Q: The target is a DNA polymerase beta-like region from Bacillota: MPQGPNIVTPIVQAFLSALAAQGIQVERAMLFGSWARGEAKEGSDIDLLVVSPDFSGMPAWRRWEVLGKAAAQVMEPVEALAYSPEELDLCLEREGNFVRHVLTREQTIDYVGKSSEEEARAD

The starting design is this minibinder: SREEIVKEIEKAAEKFNSFKTIFIIQLLQYLLSSKNSKDREKVVSRIKKILKKKYSKEFKEAVKRLLEKIEEVQNQ

Co-folded model of the target and the binder:
Amino acid sequence: MPQGPNIVTPIVQAFLSALAAQGIQVERAMLFGSWARGEAKEGSDIDLLVVSPDFSGMPAWRRWEVLGKAAAQVMEPVEALAYSPEELDLCLEREGNFVRHVLTREQTIDYVGKSSEEEARAD
Amino acid sequence: SREEIVKEIEKAAEKFNSFKTIFIIQLLQYLLSSKNSKDREKVVSRIKKILKKKYSKEFKEAVKRLLEKIEEVQNQ
């Protein structure tokens, strides 16, 4: 049965902690794709868009190294795209840009180091 | 050299510029920098498992070549 995004919350939080351990303070952590839509099956990729000013000026290979280390530590299928806030703004200005599509046309859940669903959840 | 391999990884990322390939690119870059042999073995196994998914033959060949080069540098 498809599951809601609550299933992957601990995995996303572990991934963000792995980034924090490397000195990357994430300001936005937006889940998208099948998990965000509630359509995921067991083994579905966890699609994540992370935004941090700590990526500013960081060359692509260094970002890949940082993201790869975090992904290896959690050993789950987390697929993350990393942007600085400035790069995110530029993406949002371009028609047809994939990131703009995700943020304007798809359902997303922002974990900003914490689950926003925890605030919406009533006892 | 490590610098040459970094350039080759960057070329692969540019040539196979897609959302689905970037995860493998990230693992390859981490693998190049990792100094932990247990960790490297797990990462290699994970890359090989992911490659069983649907990817172009050209991309699979590029990844296999990169894995070989990374292993050579780490065994020197």

How does it sit?

A: The structures and binding outcomes here all come from computer prediction, and none is measured. The binder's first two helices surround the target's Trp64, with Trp61 nearby. The second helix also runs along the target's Glu65 to Ala72 and reaches Phe32, Asp47, Phe98 and the strand around Ala80. The binder's third helix and a loop add polar contacts.

Q: The first round combines F19L and Q26K. The binder's Phe19 rests against the target's Phe32, Asp47, Leu81 and Phe98, while Gln26 touches Trp64 and Leu67 and hydrogen-bonds to the Ala80 backbone. Both are in the second helix. How does the pair rate for affinity?

A: Strongly negative, by prediction. No reliable placement emerges for the binder, and this round cannot separate the effects of the two changes.

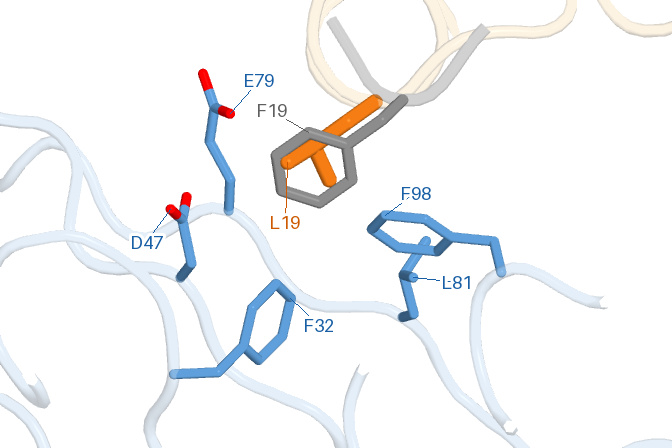
F19L is overlaid on the earlier pose, with the old side chain gray, the new one orange, and target residues, including Phe32, Asp47 and Phe98, blue. Here and below, any dashes link polar atoms that lie close in one sampled model; a bond that most other predictions lack is treated as absent in the text.

Q: True or false: F19R, replacing that same phenylalanine, changes binding very little.

A: False; predicted binding improves, and this becomes the incumbent, the best design so far. Arg19 keeps contact with Phe32 and Phe98 and forms a salt bridge with Asp47, while the binder's Phe23 gains the target's Pro77. A flexible chain may suit this partly aromatic, partly acidic patch better than a rigid ring.

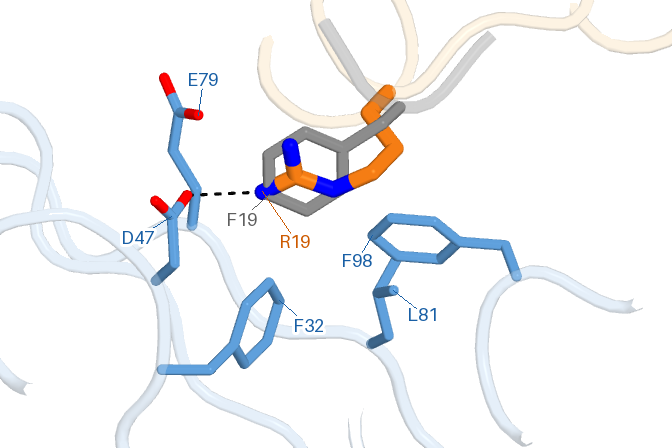
F19R is shown with the target's Phe32, Asp47 and Phe98.

Q: Glu10, in the binder's first helix, lies against Trp64. Does E10L hold the target more firmly than the incumbent does?

A: No, far less firmly in the prediction, with no dependable pose. Leucine might seem a natural partner for tryptophan, but this position may need a polar tip.

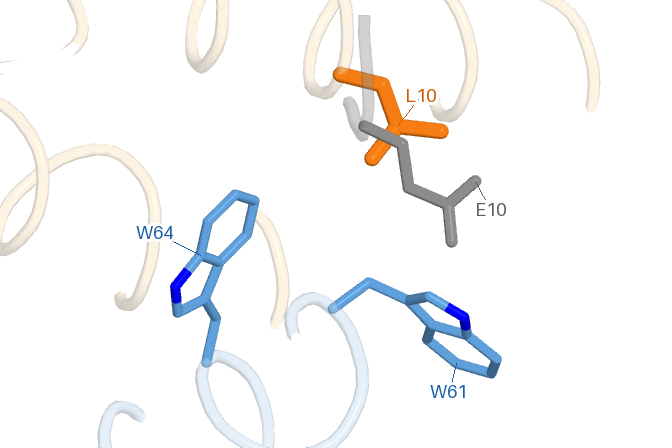
E10L is shown with the target's Trp61 and Trp64.

Q: Rate Q26K alone, replacing the glutamine that bonds to the Ala80 backbone.

A: Strongly negative, most likely. The modelled binding mode becomes uncertain, plausibly because lysine cannot reproduce the amide's hydrogen bonding and brings charge beside Trp64 and Leu67. This change could account for the first round, so F19L remains unjudged.

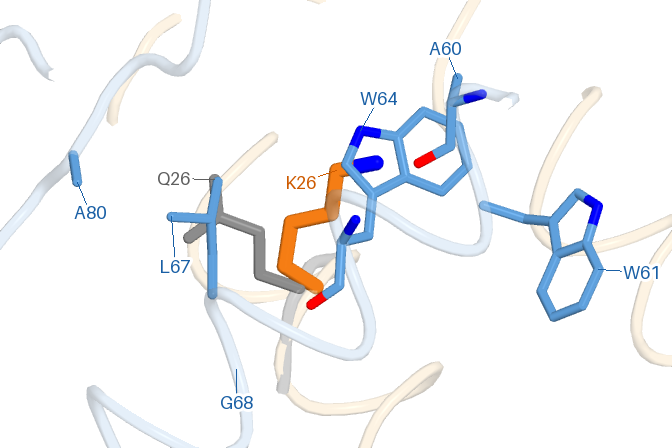
Q26K is overlaid on the earlier pose near the target's Trp64, Leu67 and Ala80.

Q: Ser33, in the binder's second helix, touches and hydrogen-bonds to the target's Glu65. True or false: S33R makes little difference.

A: False; predicted binding deteriorates sharply. Arg33 still touches Glu65 and even forms a salt bridge with it, so the contacts do not explain the loss.

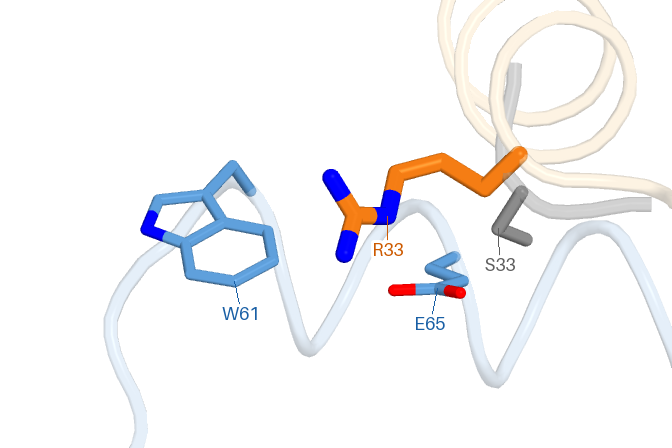
S33R is shown with the target's Trp61 and Glu65.

Q: Gln26 has both nonpolar neighbors, Trp64 and Leu67, and its bond to Ala80. Does Q26L give a firmer hold?

A: No, a much weaker one is predicted, and the binder's position is left in doubt. Leucine cannot hydrogen-bond through its side chain, which suggests that nonpolar contact is not enough here.

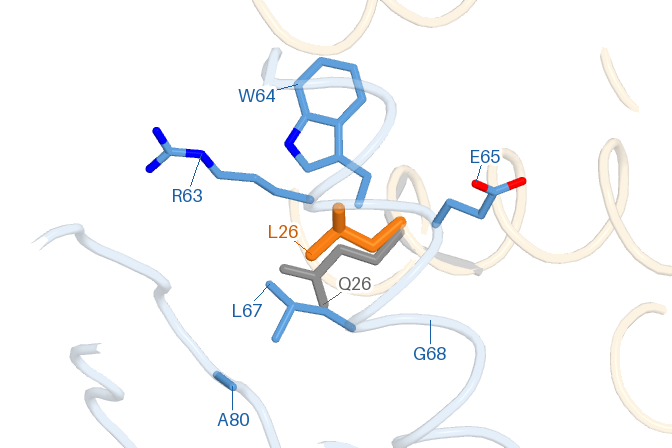
Q26L is overlaid on the earlier pose near the target's Trp64, Leu67 and Ala80.

Q: The incumbent's Arg19 touches Phe32 and Phe98 and pairs with Asp47. Rate R19M for affinity.

A: Null, most likely, so arginine stays. Met19 has no salt bridge, but is modelled against Phe32, Asp47, Glu79, Leu81 and Phe98. The charge therefore seems optional, and length and flexibility may be what both residues offer.

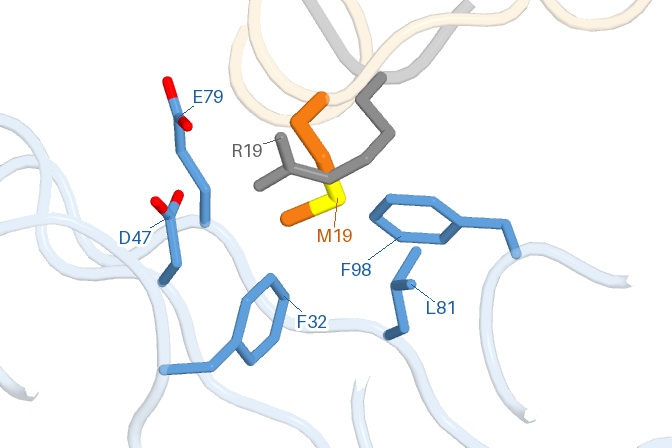
R19M is shown with the target's Phe32, Asp47, Leu81 and Phe98.

Q: Ile22, in the binder's second helix, leans on Trp64. True or false: I22Y changes binding very little.

A: False; predicted binding deteriorates. Tyr22 loses Trp64 and only grazes the target's Leu81. The larger, flat ring probably cannot occupy the space that isoleucine fills.

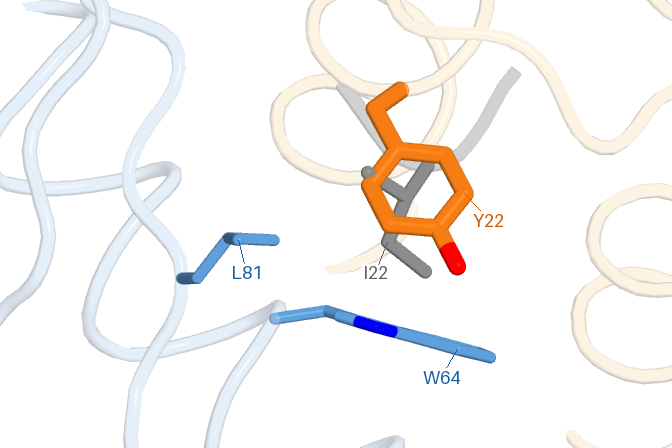
I22Y is shown with the target's Trp64 and Leu81.

Q: Q26E swaps an acid for the amide that bonds to Ala80 beside Trp64 and Leu67. Is the target bound more firmly?

A: No, far less firmly, by prediction. Glu26 keeps Trp64 and Leu67 but loses the Ala80 bond, and the binder's Arg46 loses a hydrogen bond to the target's Val74 backbone. Glutamate has nearly the same shape but normally cannot donate a hydrogen bond, which is a likely cause.

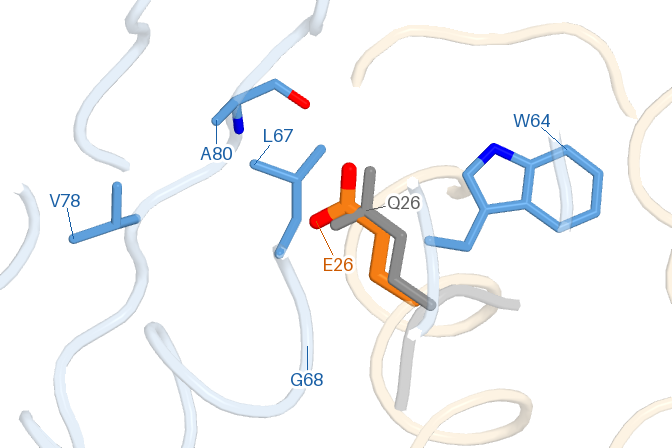
Q26E is shown with the target's Trp64, Leu67 and Ala80.

Q: Arg46, in the binder's third helix, hydrogen-bonds to the backbone of the target's Ala71, Val74 and Glu76. How does R46D rate?

A: Strongly negative is the prediction, without a trustworthy pose. Aspartate is short, and its negative charge may be unwelcome near backbone carbonyls and Glu76.

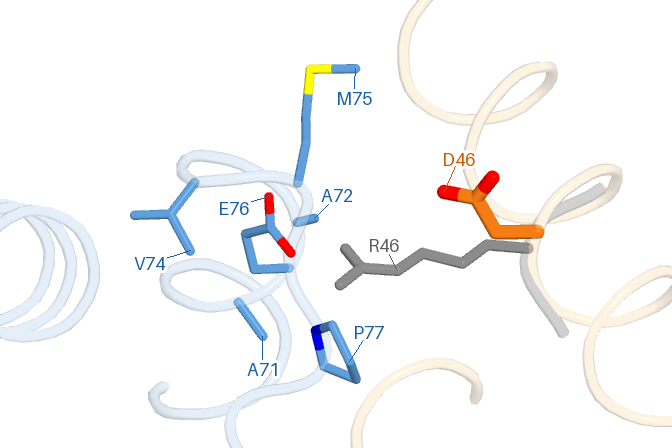
R46D is shown with the target's Ala71, Val74 and Glu76.

Q: Ile25, in the binder's second helix, also contacts Trp64. True or false: I25K has little effect.

A: False; predicted binding falls steeply, and no convincing arrangement is found. Lysine probably puts a charge where the tryptophan needs nonpolar cover.

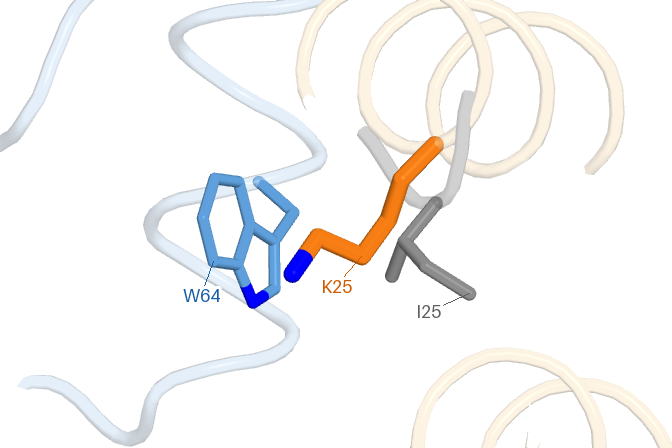
I25K is shown with the target's Trp64.

Q: Val6, in the binder's first helix, touches the target's Trp61. I'm curious whether V6R tightens the hold.

A: Yes, it is predicted to, and this becomes the incumbent, carrying F19R and V6R. Arg6 still has Trp61 as its partner. Arginine can lie along an aromatic ring in a cation–pi interaction, though the contacts alone do not establish that reason.

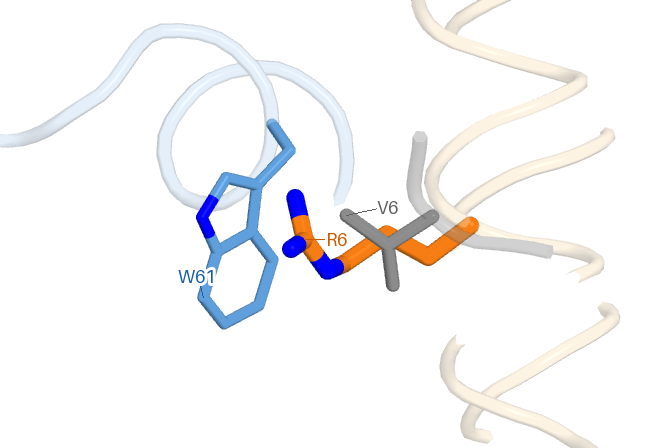
V6R is shown with the target's Trp61.

Q: Gln29, in the binder's second helix, meets Trp61, Trp64 and Glu65. Rate Q29S.

A: Null, most likely, and the incumbent stands. In the model Ser29 keeps Trp64 and Glu65 but loses Trp61, and the binder's Ser33 lets go of Glu65, hydrogen bond included. Those contacts appear dispensable.

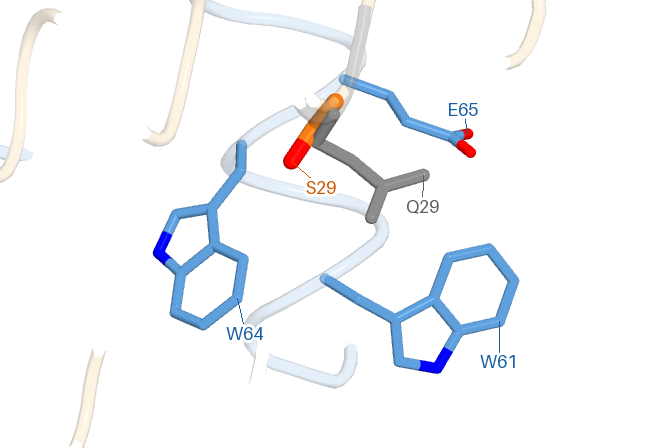
Q29S is shown with the target's Trp61, Trp64 and Glu65.

Q: Ala13, in the binder's first helix, sits against Trp64. True or false: A13G hardly matters.

A: False; predicted binding weakens. Gly13 only brushes Trp64. Elsewhere in the binder, Ile9 loses Trp64 and Gln29 loses Trp61, although Glu10 gains Trp61. Removing the methyl group probably loosens the fit, and glycine also tends to destabilize helices.

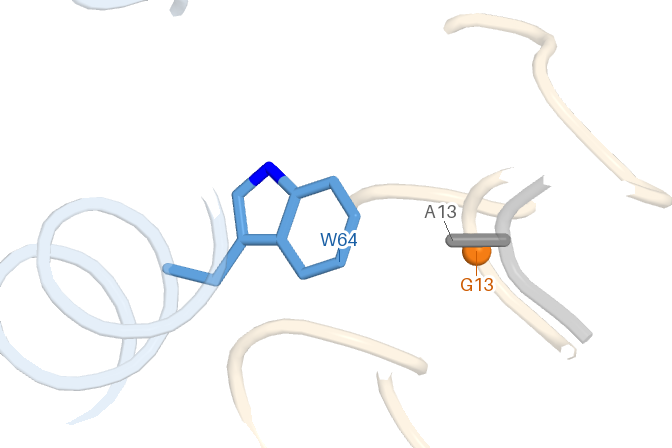
A13G is shown with the target's Trp64.

Q: E10F puts an aromatic ring in place of the glutamate beside Trp64. Does it bind more firmly?

A: No, much less firmly, according to the prediction, which cannot settle on a pose. Leucine and phenylalanine both fare badly, suggesting that glutamate's charge or slender shape matters.

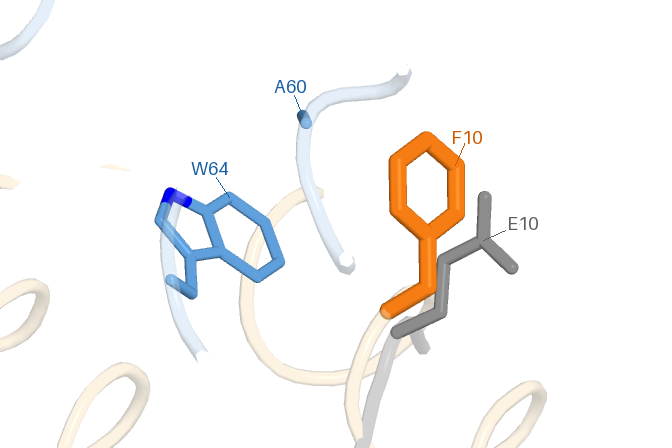
E10F is shown with the target's Ala60 and Trp64.

Q: Rate Q26S, which shortens the residue touching Trp64 and Leu67 and bonding to Ala80.

A: Negative, most likely, though the predicted drop is milder than with the other replacements here. Ser26 retains only Trp64. It seems too short to reach Ala80, but may intrude less than a larger, mismatched side chain.

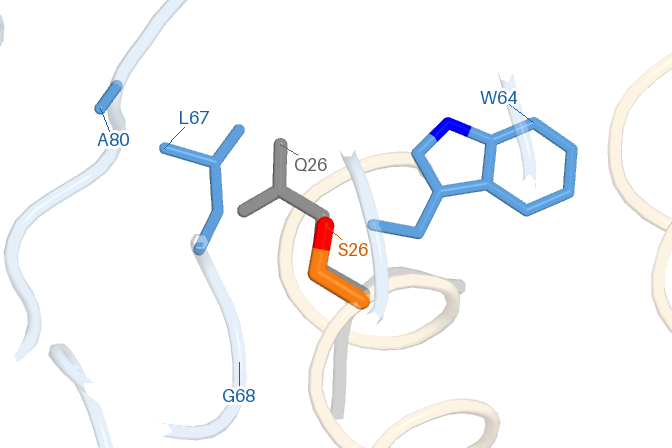
Q26S is shown with the target's Trp64, Leu67 and Ala80.

Q: This round combines Q29S and R46Y. Gln29 touches Trp61, Trp64 and Glu65, and Arg46 now bonds to the backbone of Ala71 and Glu76. True or false: the pair changes binding very little.

A: False; predicted binding improves, and both changes enter the incumbent. Ser29 again keeps Trp64 and Glu65, while Ser33 loses Glu65. Tyr46 gives up the backbone bonds and settles against the target's Met75. Since Q29S alone makes little difference, the tyrosine probably supplies the gain, perhaps because aromatic rings fit well against methionine. Aspartate's poor showing here may thus reflect its charge or shortness more than the missing bonds.

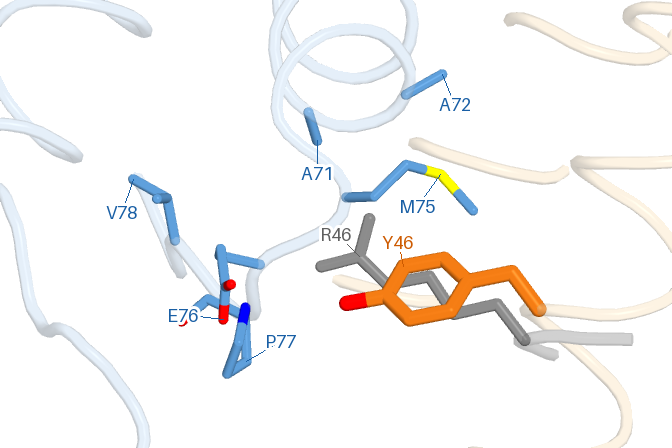
R46Y is shown with the target's Ala71, Met75 and Glu76.

Q: Does I25V, trimming the isoleucine against Trp64, leave the target more firmly bound?

A: No, about as firmly in the prediction, so isoleucine stays. Val25 still contacts Trp64, although the binder's Ile9 no longer does. Unlike lysine, valine keeps the position branched and nonpolar, which seems sufficient.

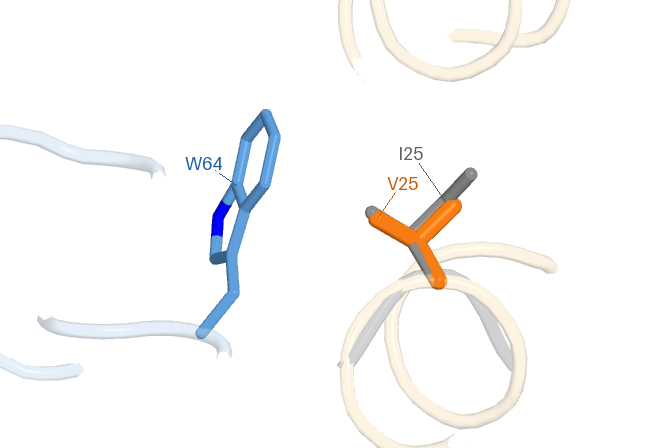
I25V is shown with the target's Trp64.

Q: Which design is best overall?

A: The one carrying V6R, F19R, Q29S and R46Y. It is predicted to bind far better than the start, with a confidently modelled interface. Its sequence is: SREEIRKEIEKAAEKFNSRKTIFIIQLLSYLLSSKNSKDREKVVSYIKKILKKKYSKEFKEAVKRLLEKIEEVQNQ

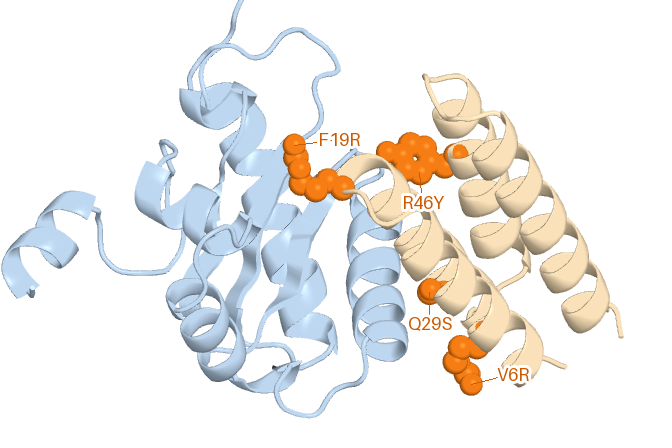
The final complex shows the target in pale blue, the binder in pale orange, and side chains that differ from the start as orange spheres.

Q: What does this target want from a binder?

A: The predictions favor a close fit around the target's Trp64, with the binder's Ala13, Ile22, and isoleucine or valine at 25, alongside Ile9 and Glu10. They favor glutamine at 26, bonding to the Ala80 backbone, over every replacement tried.

Further out on the binder, they favor arginine at 6 against Trp61, long and flexible arginine or methionine at 19 near Asp47 and Phe98, and tyrosine at 46 against Met75. Position 29 accepts glutamine or serine. The binder's Phe23 and Tyr30 cover the surface around the target's Ala71 and Ala72, and its Lys20 and Lys53 pair with the target's Asp45, but these positions are untested.

The predictions argue against leucine or phenylalanine at 10, glycine at 13, tyrosine at 22, lysine at 25 and aspartate at 46. They also disfavor arginine at 33, where even a new salt bridge comes with much weaker predicted binding.